# Reading a Binder's Interface: Strands, Loops and Helices Against an M17 Peptidase Domain

The target is the M17 family peptidase N-terminal domain-containing protein from Mycobacteriaceae.

Target sequence: MLVSTQPGYPAPTVTVTDSLPFETKGAADEAVLIVPVVSPGDESEPVVAATEPALPAEAVAEIESGLRALNAKGGSEQVNRLVVASLPVASVLTVGLGKARDSWPADLVRRAAGTAARSLNGTAEVVSTLAGLPGEPDEDVVAAAVEGLLL

Starting binder sequence: SERERFRVRLIVPHGSGEPVVLEIEIEEIEEEEEEEGEPPRFTWTVRLAPESWRRARPRMTERQVERVVRIYLRVLRVLLRRAEREARRRR

Computed backbone of the complex, before any changes:
């Protein structure tokens, strides 16, 4: 089933694919992975935000170590690009969410996605973990992640 | 510009250990003959990546499956609204 942008009467369609971003280096090796980060406290070092599913612990450690090496913070709308050897993607784009939260409002997720999108500059393939940020209802967080990235 | 293609893979929440991936692909439709003053058209494909689904599904409860379906439908609604706005601009 394919989603169509043609005007008029066709029902939306969906296509099933066999692509997996974390399983095949070749399938996502030109992709940029968007990862949210937070600043837990005023002087705290940046931390990868909790998402569902979680990134592998080795990747999280590598990302956080890279951000520390750059003296980066997880401040709202801050963006950093990293090469992360433990992930099968071309690079990781971190986007800061500000202070840590247990639940994320859709508007904040939408803004973070928009900030990330403006830093992609001609990237043709993106993998996003923003849809996994906790929020209620889940589908509003996912919609915001899509809207900010594409709209 | 030239024909645009953009692919987004979303890692969606599901509760199992295997990632479930929702794929959105946006591709400019190549018109044989362009209409005067008309903006370019785009085809939007939304898919639940089958390899990720095949690996994740056996570990998911029915509630987790329902969650993924809700998420998929919500994304589809977002894209349908986009398509409807573009259709209005063309008419």
């Amino acid at each position: 089933m394919l989603v169509s942008t043609q005007p008029g009467y066709p029902a939306p369609t969906v296509t099933v694919t066999d692509s997996l971003p974390f399983e095949t280096k070749g399938a996502a090796d030109e992709a940029v992975l968007i990862v949210p980060v937070v600043s837990p406290g005023d002087e705290s070092e940046p931390v990868v935000a909790a998402t569902e599913p979680a990134l592998p612990a080795e990747a999280v450690a590598e990302i956080e170590s890279g951000l520390r090496a750059l003296n980066a913070k997880g401040g709202s709308e801050q963006v950093n690009r990293l090469v992360v050897a433990s992930l099968p993607v071309a690079s990781v784009l971190t986007v800061g969410l500000g202070k840590a939260r247990d639940s994320w409002p859709a508007d904040l997720v939408r803004r973070a996605a928009g900030t990330a999108a403006r830093s992609l500059n001609g990237t043709a393939e993106v993998v996003s973990t923003l849809a996994g940020l906790p929020g209620e209802p889940d589908e509003d967080v996912v919609a915001a992640a899509v809207e900010g990235l594409l709209l | 510009s030239e024909r645009e293609r953009f692919r987004v893979r979303l890692i969606v929440p599901h509760g199992s250990g295997e990632p479930v991936v929702l794929e959105i692909e946006i591709e400019e439709i190549e018109e044989e003959e362009e209409e005067e003053g008309e903006p370019p058209r785009f085809t939007w494909t939304v898919r639940l990546a089958p390899e990720s689904w095949r690996r994740a599904r056996p570990r998911m409860t029915e509630r987790q499956v329902e969650r993924v379906v809700r998420i998929y439908l919500r994304v589809l609604r977002v894209l349908l609204r986009r398509a409807e706005r573009e259709a209005r601009r063309r008419r």

The structures here are computed models, and whether each change helps or hurts binding is likewise a computed prediction that no experiment has confirmed.

## The third and first strands

What happens when two residues on the binder's third strand are reshaped together, V46L and L48I? The pair is predicted to be beneficial, so both changes join the baseline. The contacts explain little of this. Val46 only grazes the target's Thr13, Leu46 has no lasting contact, and residue 48 has none before or after. Elsewhere, binder Pro13 gains a contact with target Gly132, while Arg67 loses its salt bridge to Glu52.

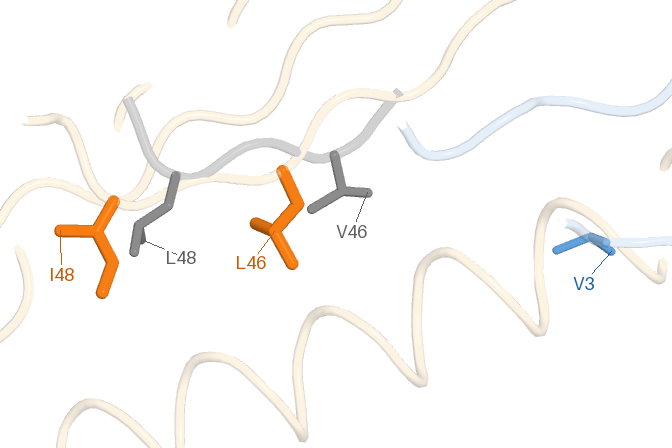
Close-up of V46L and L48I near target Val3, with the old side chains in gray, the new ones in orange and the target's residues in blue. The close-ups each come from a single predicted structure, whose polar contacts are dashed; the discussion ignores those that don't recur across predictions.

How does the first strand respond to I11V, which trims one carbon from a side chain? The change is predicted to impair binding, and the baseline stays as it was. Ile11 rests against the target's Pro53 and Val127, and its backbone hydrogen-bonds with that of Ser128. Val11 keeps the backbone bond and Pro53 but loses Val127. The smaller side chain probably fills this greasy spot less well.

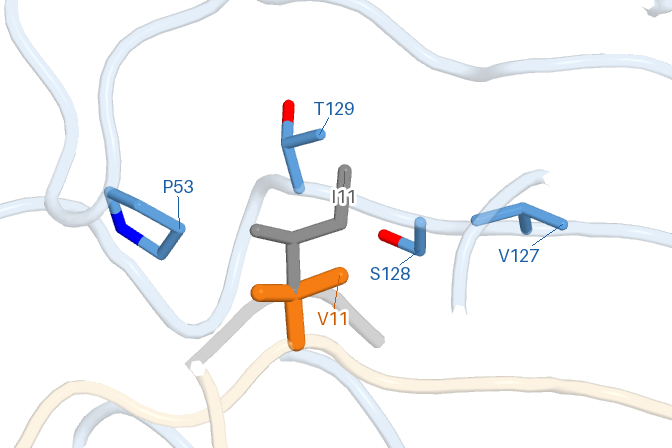
Close-up of I11V with target residues Pro53, Val127, Ser128 and Thr129.

Can V8I on the first strand, joined by E25R on the second, do better than the baseline? This step is predicted to be neutral, and neither change is kept. Val8 touches the target's Val126, Leu149 and Leu150 only lightly, whereas Ile8 sits firmly against Val126 and Leu149. Residue 25 has no lasting contact either way. The binder also shifts, and Arg7 loses its salt bridge to target Glu125, which may offset what the larger side chain gains.

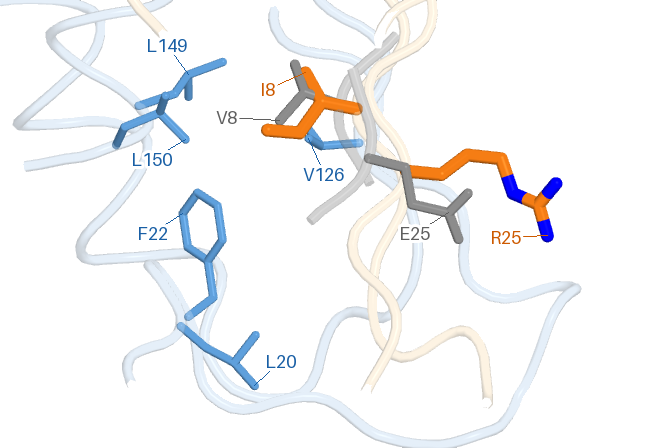
Close-up of V8I from the V8I + E25R step, with target residues Leu20, Phe22, Val126, Leu149 and Leu150.

If residue 11 becomes larger instead, through I11F, while I24V shortens a second-strand side chain, what follows? The modelled interface deteriorates, and the baseline is unchanged. Phe11 actually touches more of the target than Ile11 did, adding Pro21, Phe22 and Thr129 to Pro53 and Val127. Residue 24 trades Val146 for Leu150. Meanwhile the binder shifts, and its second helix loses contacts, including Arg67's salt bridge to Asp138. That loss may outweigh the gain, but the step cannot say which change is to blame.

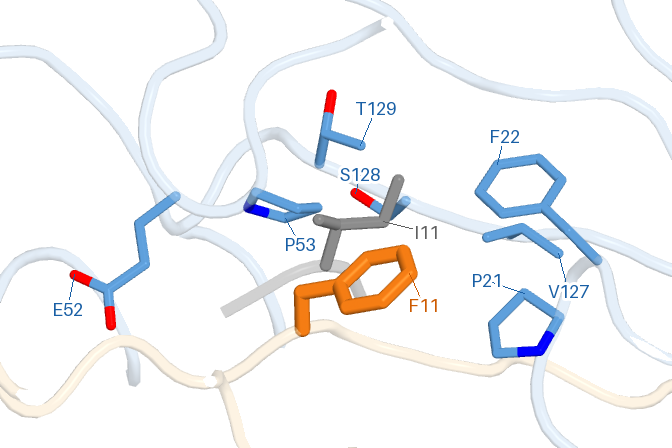
Close-up of I11F from the I11F + I24V step, with target residues Pro21, Phe22, Glu52, Pro53, Val127, Ser128 and Thr129.

## The third strand and the helices

What if R47Q removes a charge from the third strand while L80W puts a large aromatic on the second helix? Together they are expected to make no real difference, so the baseline stands. Arg47 grazes the target's Thr17, and Gln47 grazes Phe22 instead. Trp80 picks up Ala11, where Leu80 had no lasting contact. Other contacts are exchanged as the binder shifts: Arg67 now pairs with Glu52 and Arg70 with Asp138, but Pro13 leaves Gly132. Gains and losses may simply cancel.

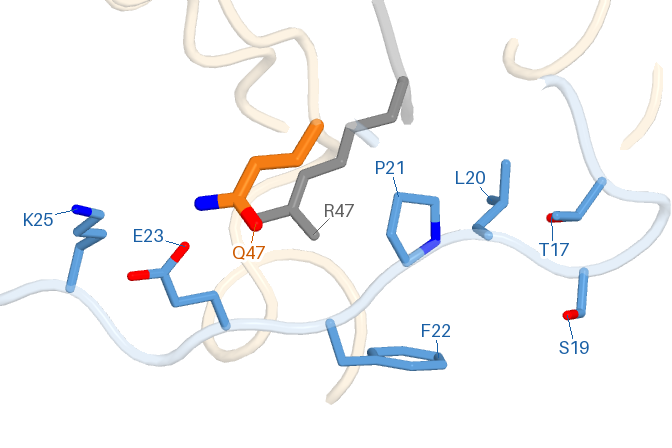
Close-up of R47Q from the R47Q + L80W step, with target residues Thr17, Ser19, Leu20, Pro21, Phe22, Glu23 and Lys25.

And if the same arginine is cut back to a small polar residue, R47S, with nothing else altered? This change is predicted to improve binding, and it is carried forward. Arg47 had only a light touch on Thr17, and Ser47 has no lasting contact, so little is given up. Ile24 on the second strand now reaches Leu150. Perhaps a long charged side chain is simply not needed here, though the contacts do not fully account for the gain.

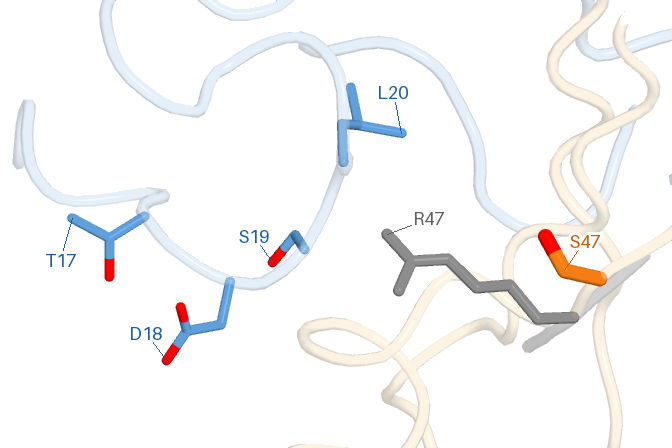
Close-up of R47S with target residues Thr17, Asp18, Ser19 and Leu20.

What do R55E on the first helix and R88A near the end of the second do, given that both remove a positive charge? The pair is predicted to be deleterious, and the baseline keeps both arginines. Neither position has a lasting contact before or after, so the contacts offer no explanation. One possibility is charge acting at longer range, since the target has many acidic residues.

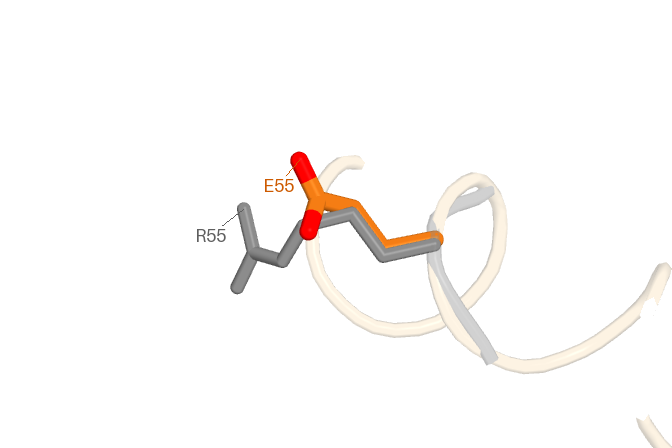
Close-up of R55E from the R55E + R88A step, with the old binder laid onto the new pose and no target residue close enough to be drawn.

## The first strand and the loop after it

Would an aromatic serve on the first strand, as in R9W, when R70K also swaps one positive side chain for another on the second helix? Binding is predicted to suffer, and neither change is adopted. Arg9 forms a salt bridge with the target's Glu125. Trp9 keeps the backbone hydrogen bonds with Val126 and Ser128 and gains Thr17 and Pro21, but it has no charge to offer Glu125. That lost pairing is a plausible cause. Residue 70 grazes Glu139 as either arginine or lysine, though its share in the result is not isolated.

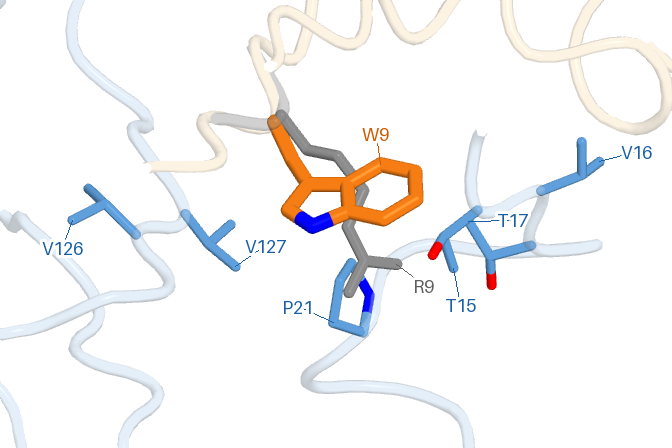
Close-up of R9W from the R9W + R70K step, with the old binder laid onto the new pose and target residues Thr15, Val16, Thr17, Pro21, Val126 and Val127.

What follows from F6V at the start of the first strand, together with V21M on the second? The modelled interface gets worse, so the baseline holds. Phe6 spreads over the target's Leu120, Ala124, Val126 and Leu150, while Val6 merely grazes Thr123 and Ala124. Met21 also loses Val21's contact with target Pro21. The likeliest reason is the loss of a large aromatic surface at residue 6, but the two changes are not separated.

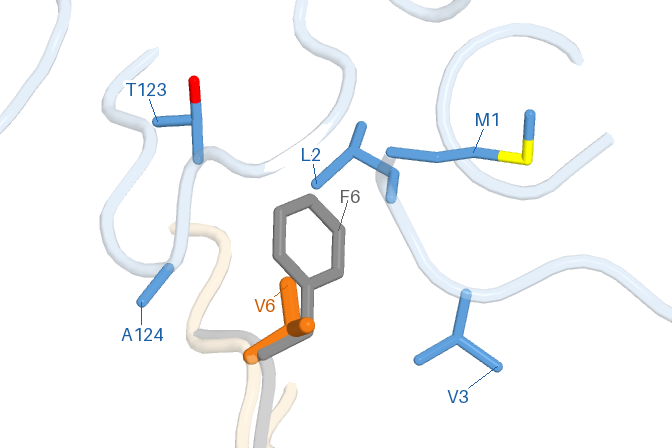
Close-up of F6V from the F6V + V21M step, with the old binder laid onto the new pose and target residues Met1, Leu2, Val3, Thr123 and Ala124.

How does V8I fare when its partner is L79V on the second helix? This pair is expected to help, and both changes enter the baseline. Ile8 now lies firmly against the target's Leu149 and Leu150, which Val8 only grazed, and Val79 keeps a light touch on Leu150. As the binder shifts, Trp44 reaches Leu150 and Val78 reaches Val146, while Phe6, Ile24 and Ile26 let go of Leu150. A better-filled greasy patch may be the reason, but credit belongs to the pair.

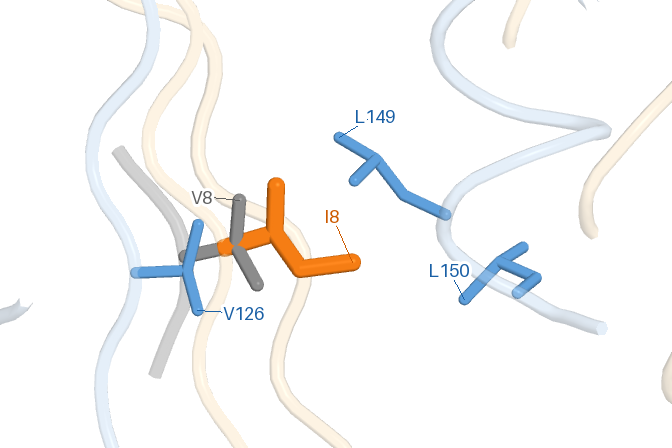
Close-up of V8I from the V8I + L79V step, with the old binder laid onto the new pose and target residues Val126, Leu149 and Leu150.

In the loop after the first strand, can P13R exploit the target's nearby Glu52? The change is predicted to hurt, and Pro13 stays. Pro13 rests on Glu52 and Gly132. Arg13 still touches Glu52, but no salt bridge appears in the model, and Gly132 is lost. Phe6 also leaves Leu120. The long, flexible arginine probably suits this spot less well than compact proline.

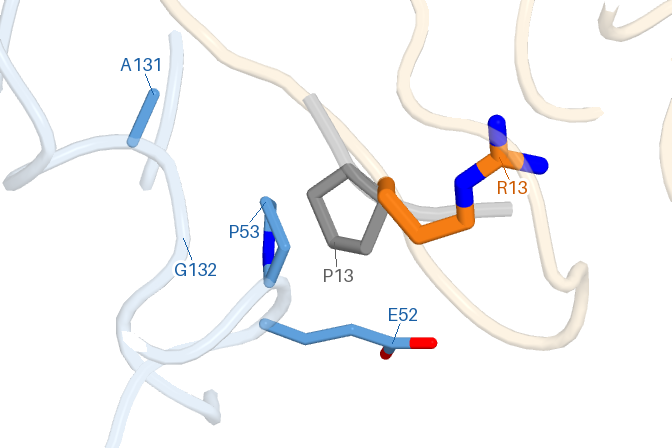
Close-up of P13R with target residues Glu52, Pro53, Ala131 and Gly132.

## The two helices

What do P50R and A56L do on the first helix? They are predicted to be strongly deleterious, and the baseline keeps Pro50 and Ala56. Neither residue has a lasting target contact before or after, so any effect is indirect. The binder shifts: Phe6 trades Leu120 for Thr123, Ile8 loses Leu150 and Arg74 loses Glu139. The contacts do not show which change drives this.

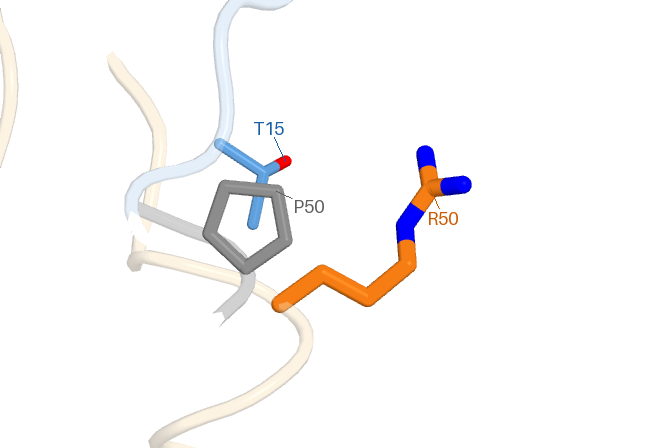
Close-up of P50R from the P50R + A56L step, with target residue Thr15.

What if P58E adds a negative charge to the first helix while Y72I replaces an aromatic on the second? A large loss of binding is predicted, and neither change is kept. Tyr72 rests on the target's Val3; Ile72 has no lasting contact, although it too is greasy. Residue 58 touches nothing in either model. Losing the broad aromatic side chain is a reasonable suspect, but P58E may contribute.

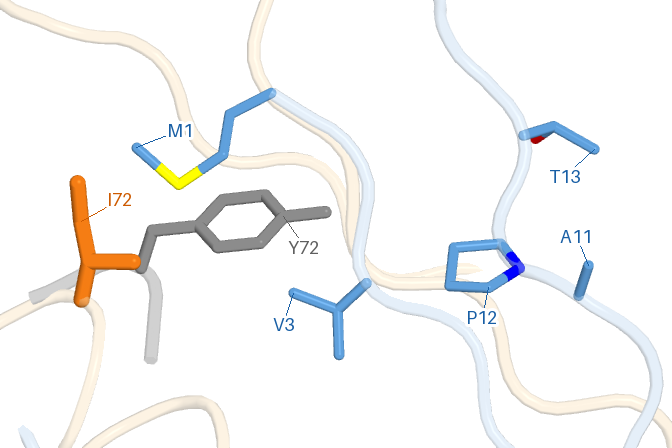
Close-up of Y72I from the P58E + Y72I step, with target residues Met1, Val3, Ala11, Pro12 and Thr13.

Does Y72N, made alone, tell a clearer story? It is predicted to be highly deleterious, so Tyr72 remains. Asn72 also loses Val3, and Phe6 leaves Leu120, even though Ile8, Thr45 and Pro50 gain contacts elsewhere. With no partner change to share the blame, the result points to residue 72 itself, where small, polar asparagine probably cannot replace tyrosine's aromatic surface.

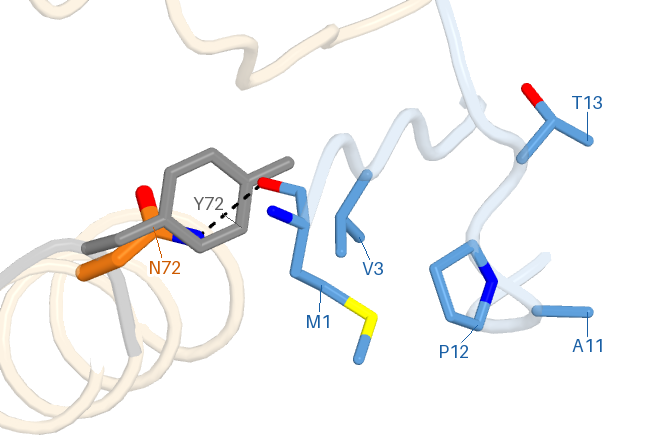
Close-up of Y72N with target residues Met1, Val3, Ala11, Pro12 and Thr13.

## The first strand and the second helix

What happens if R9P places a proline in the middle of the first strand? The predicted harm is large, and Arg9 stays in the baseline. The salt bridge to Glu125 disappears, as do the backbone hydrogen bonds with Val126 and Ser128, leaving Pro9 against the target's Pro21. Arg7 and Phe6 lose contacts with Ala124 as well. Losing charge and strand pairing together probably explains the size of the effect.

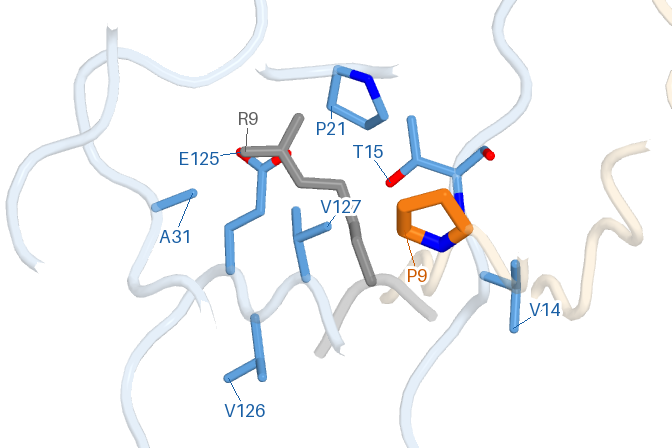
Close-up of R9P with target residues Val14, Thr15, Pro21, Ala31, Glu125, Val126 and Val127.

Can an aromatic replace a charge on the second helix, as in R70Y, with P40N altering a loop? The modelled interface deteriorates sharply, and both changes are dropped. Arg70 forms a salt bridge with the target's Glu139. Tyr70 still lies against Glu139 but carries no positive charge to pair with it, which may be the reason. Residue 40 has no lasting contact either way, yet its part cannot be ruled out.

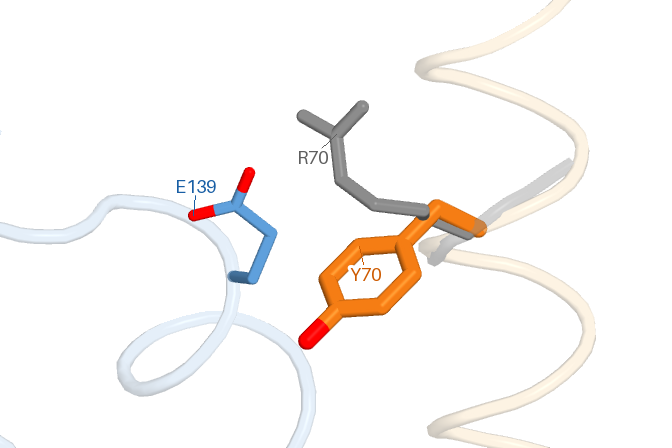
Close-up of R70Y from the P40N + R70Y step, with the old binder laid onto the new pose and target residue Glu139.

The best design overall therefore carries V8I, V46L, R47S, L48I and L79V, and its predicted improvement over the starting design is large.

Final binder sequence: SERERFRIRLIVPHGSGEPVVLEIEIEEIEEEEEEEGEPPRFTWTLSIAPESWRRARPRMTERQVERVVRIYLRVLRVVLRRAEREARRRR

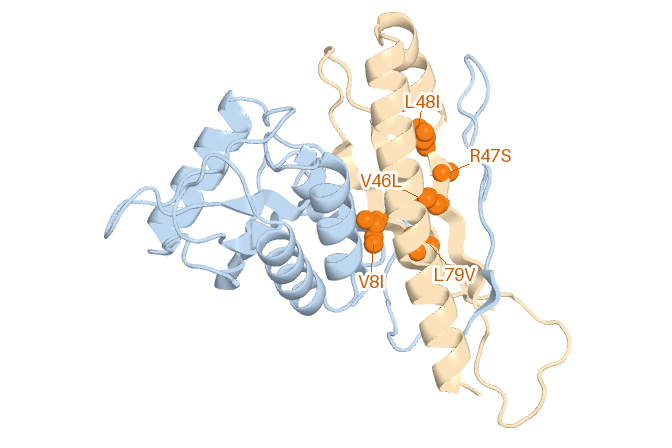
The whole final complex, with the target in pale blue, the binder in pale orange and the side chains that differ from the start as orange spheres.

## What this target wants from a binder

The predictions favor a first strand that pairs its backbone with target residues 124 to 128 and alternates greasy and positive side chains. Phe6 appears to need its bulk, though it was tested only alongside V21M. Isoleucine suits position 11: valine alone is worse, and phenylalanine is worse in a paired step. Isoleucine at position 8 looks neutral in one pair and helpful in another. Arg9 should keep its charge for Glu125, and proline there is best avoided.

On the second helix, arginines 67, 70 and 74 face the acidic Asp138, Glu139 and Asp140. Only position 70 was varied, always with a partner, and keeping arginine is favored. Between them, Ile71, Val75 and Val78 cover Val142, Ala143 and Val146. Tyr72 calls for an aromatic against Val3; asparagine alone is strongly disfavored.

At the edges, compact Pro13 is preferred to arginine, and serine to arginine at position 47. Contacts are not the whole story: paired changes on the first helix are predicted to hurt without touching the target, so residues away from the interface deserve care too.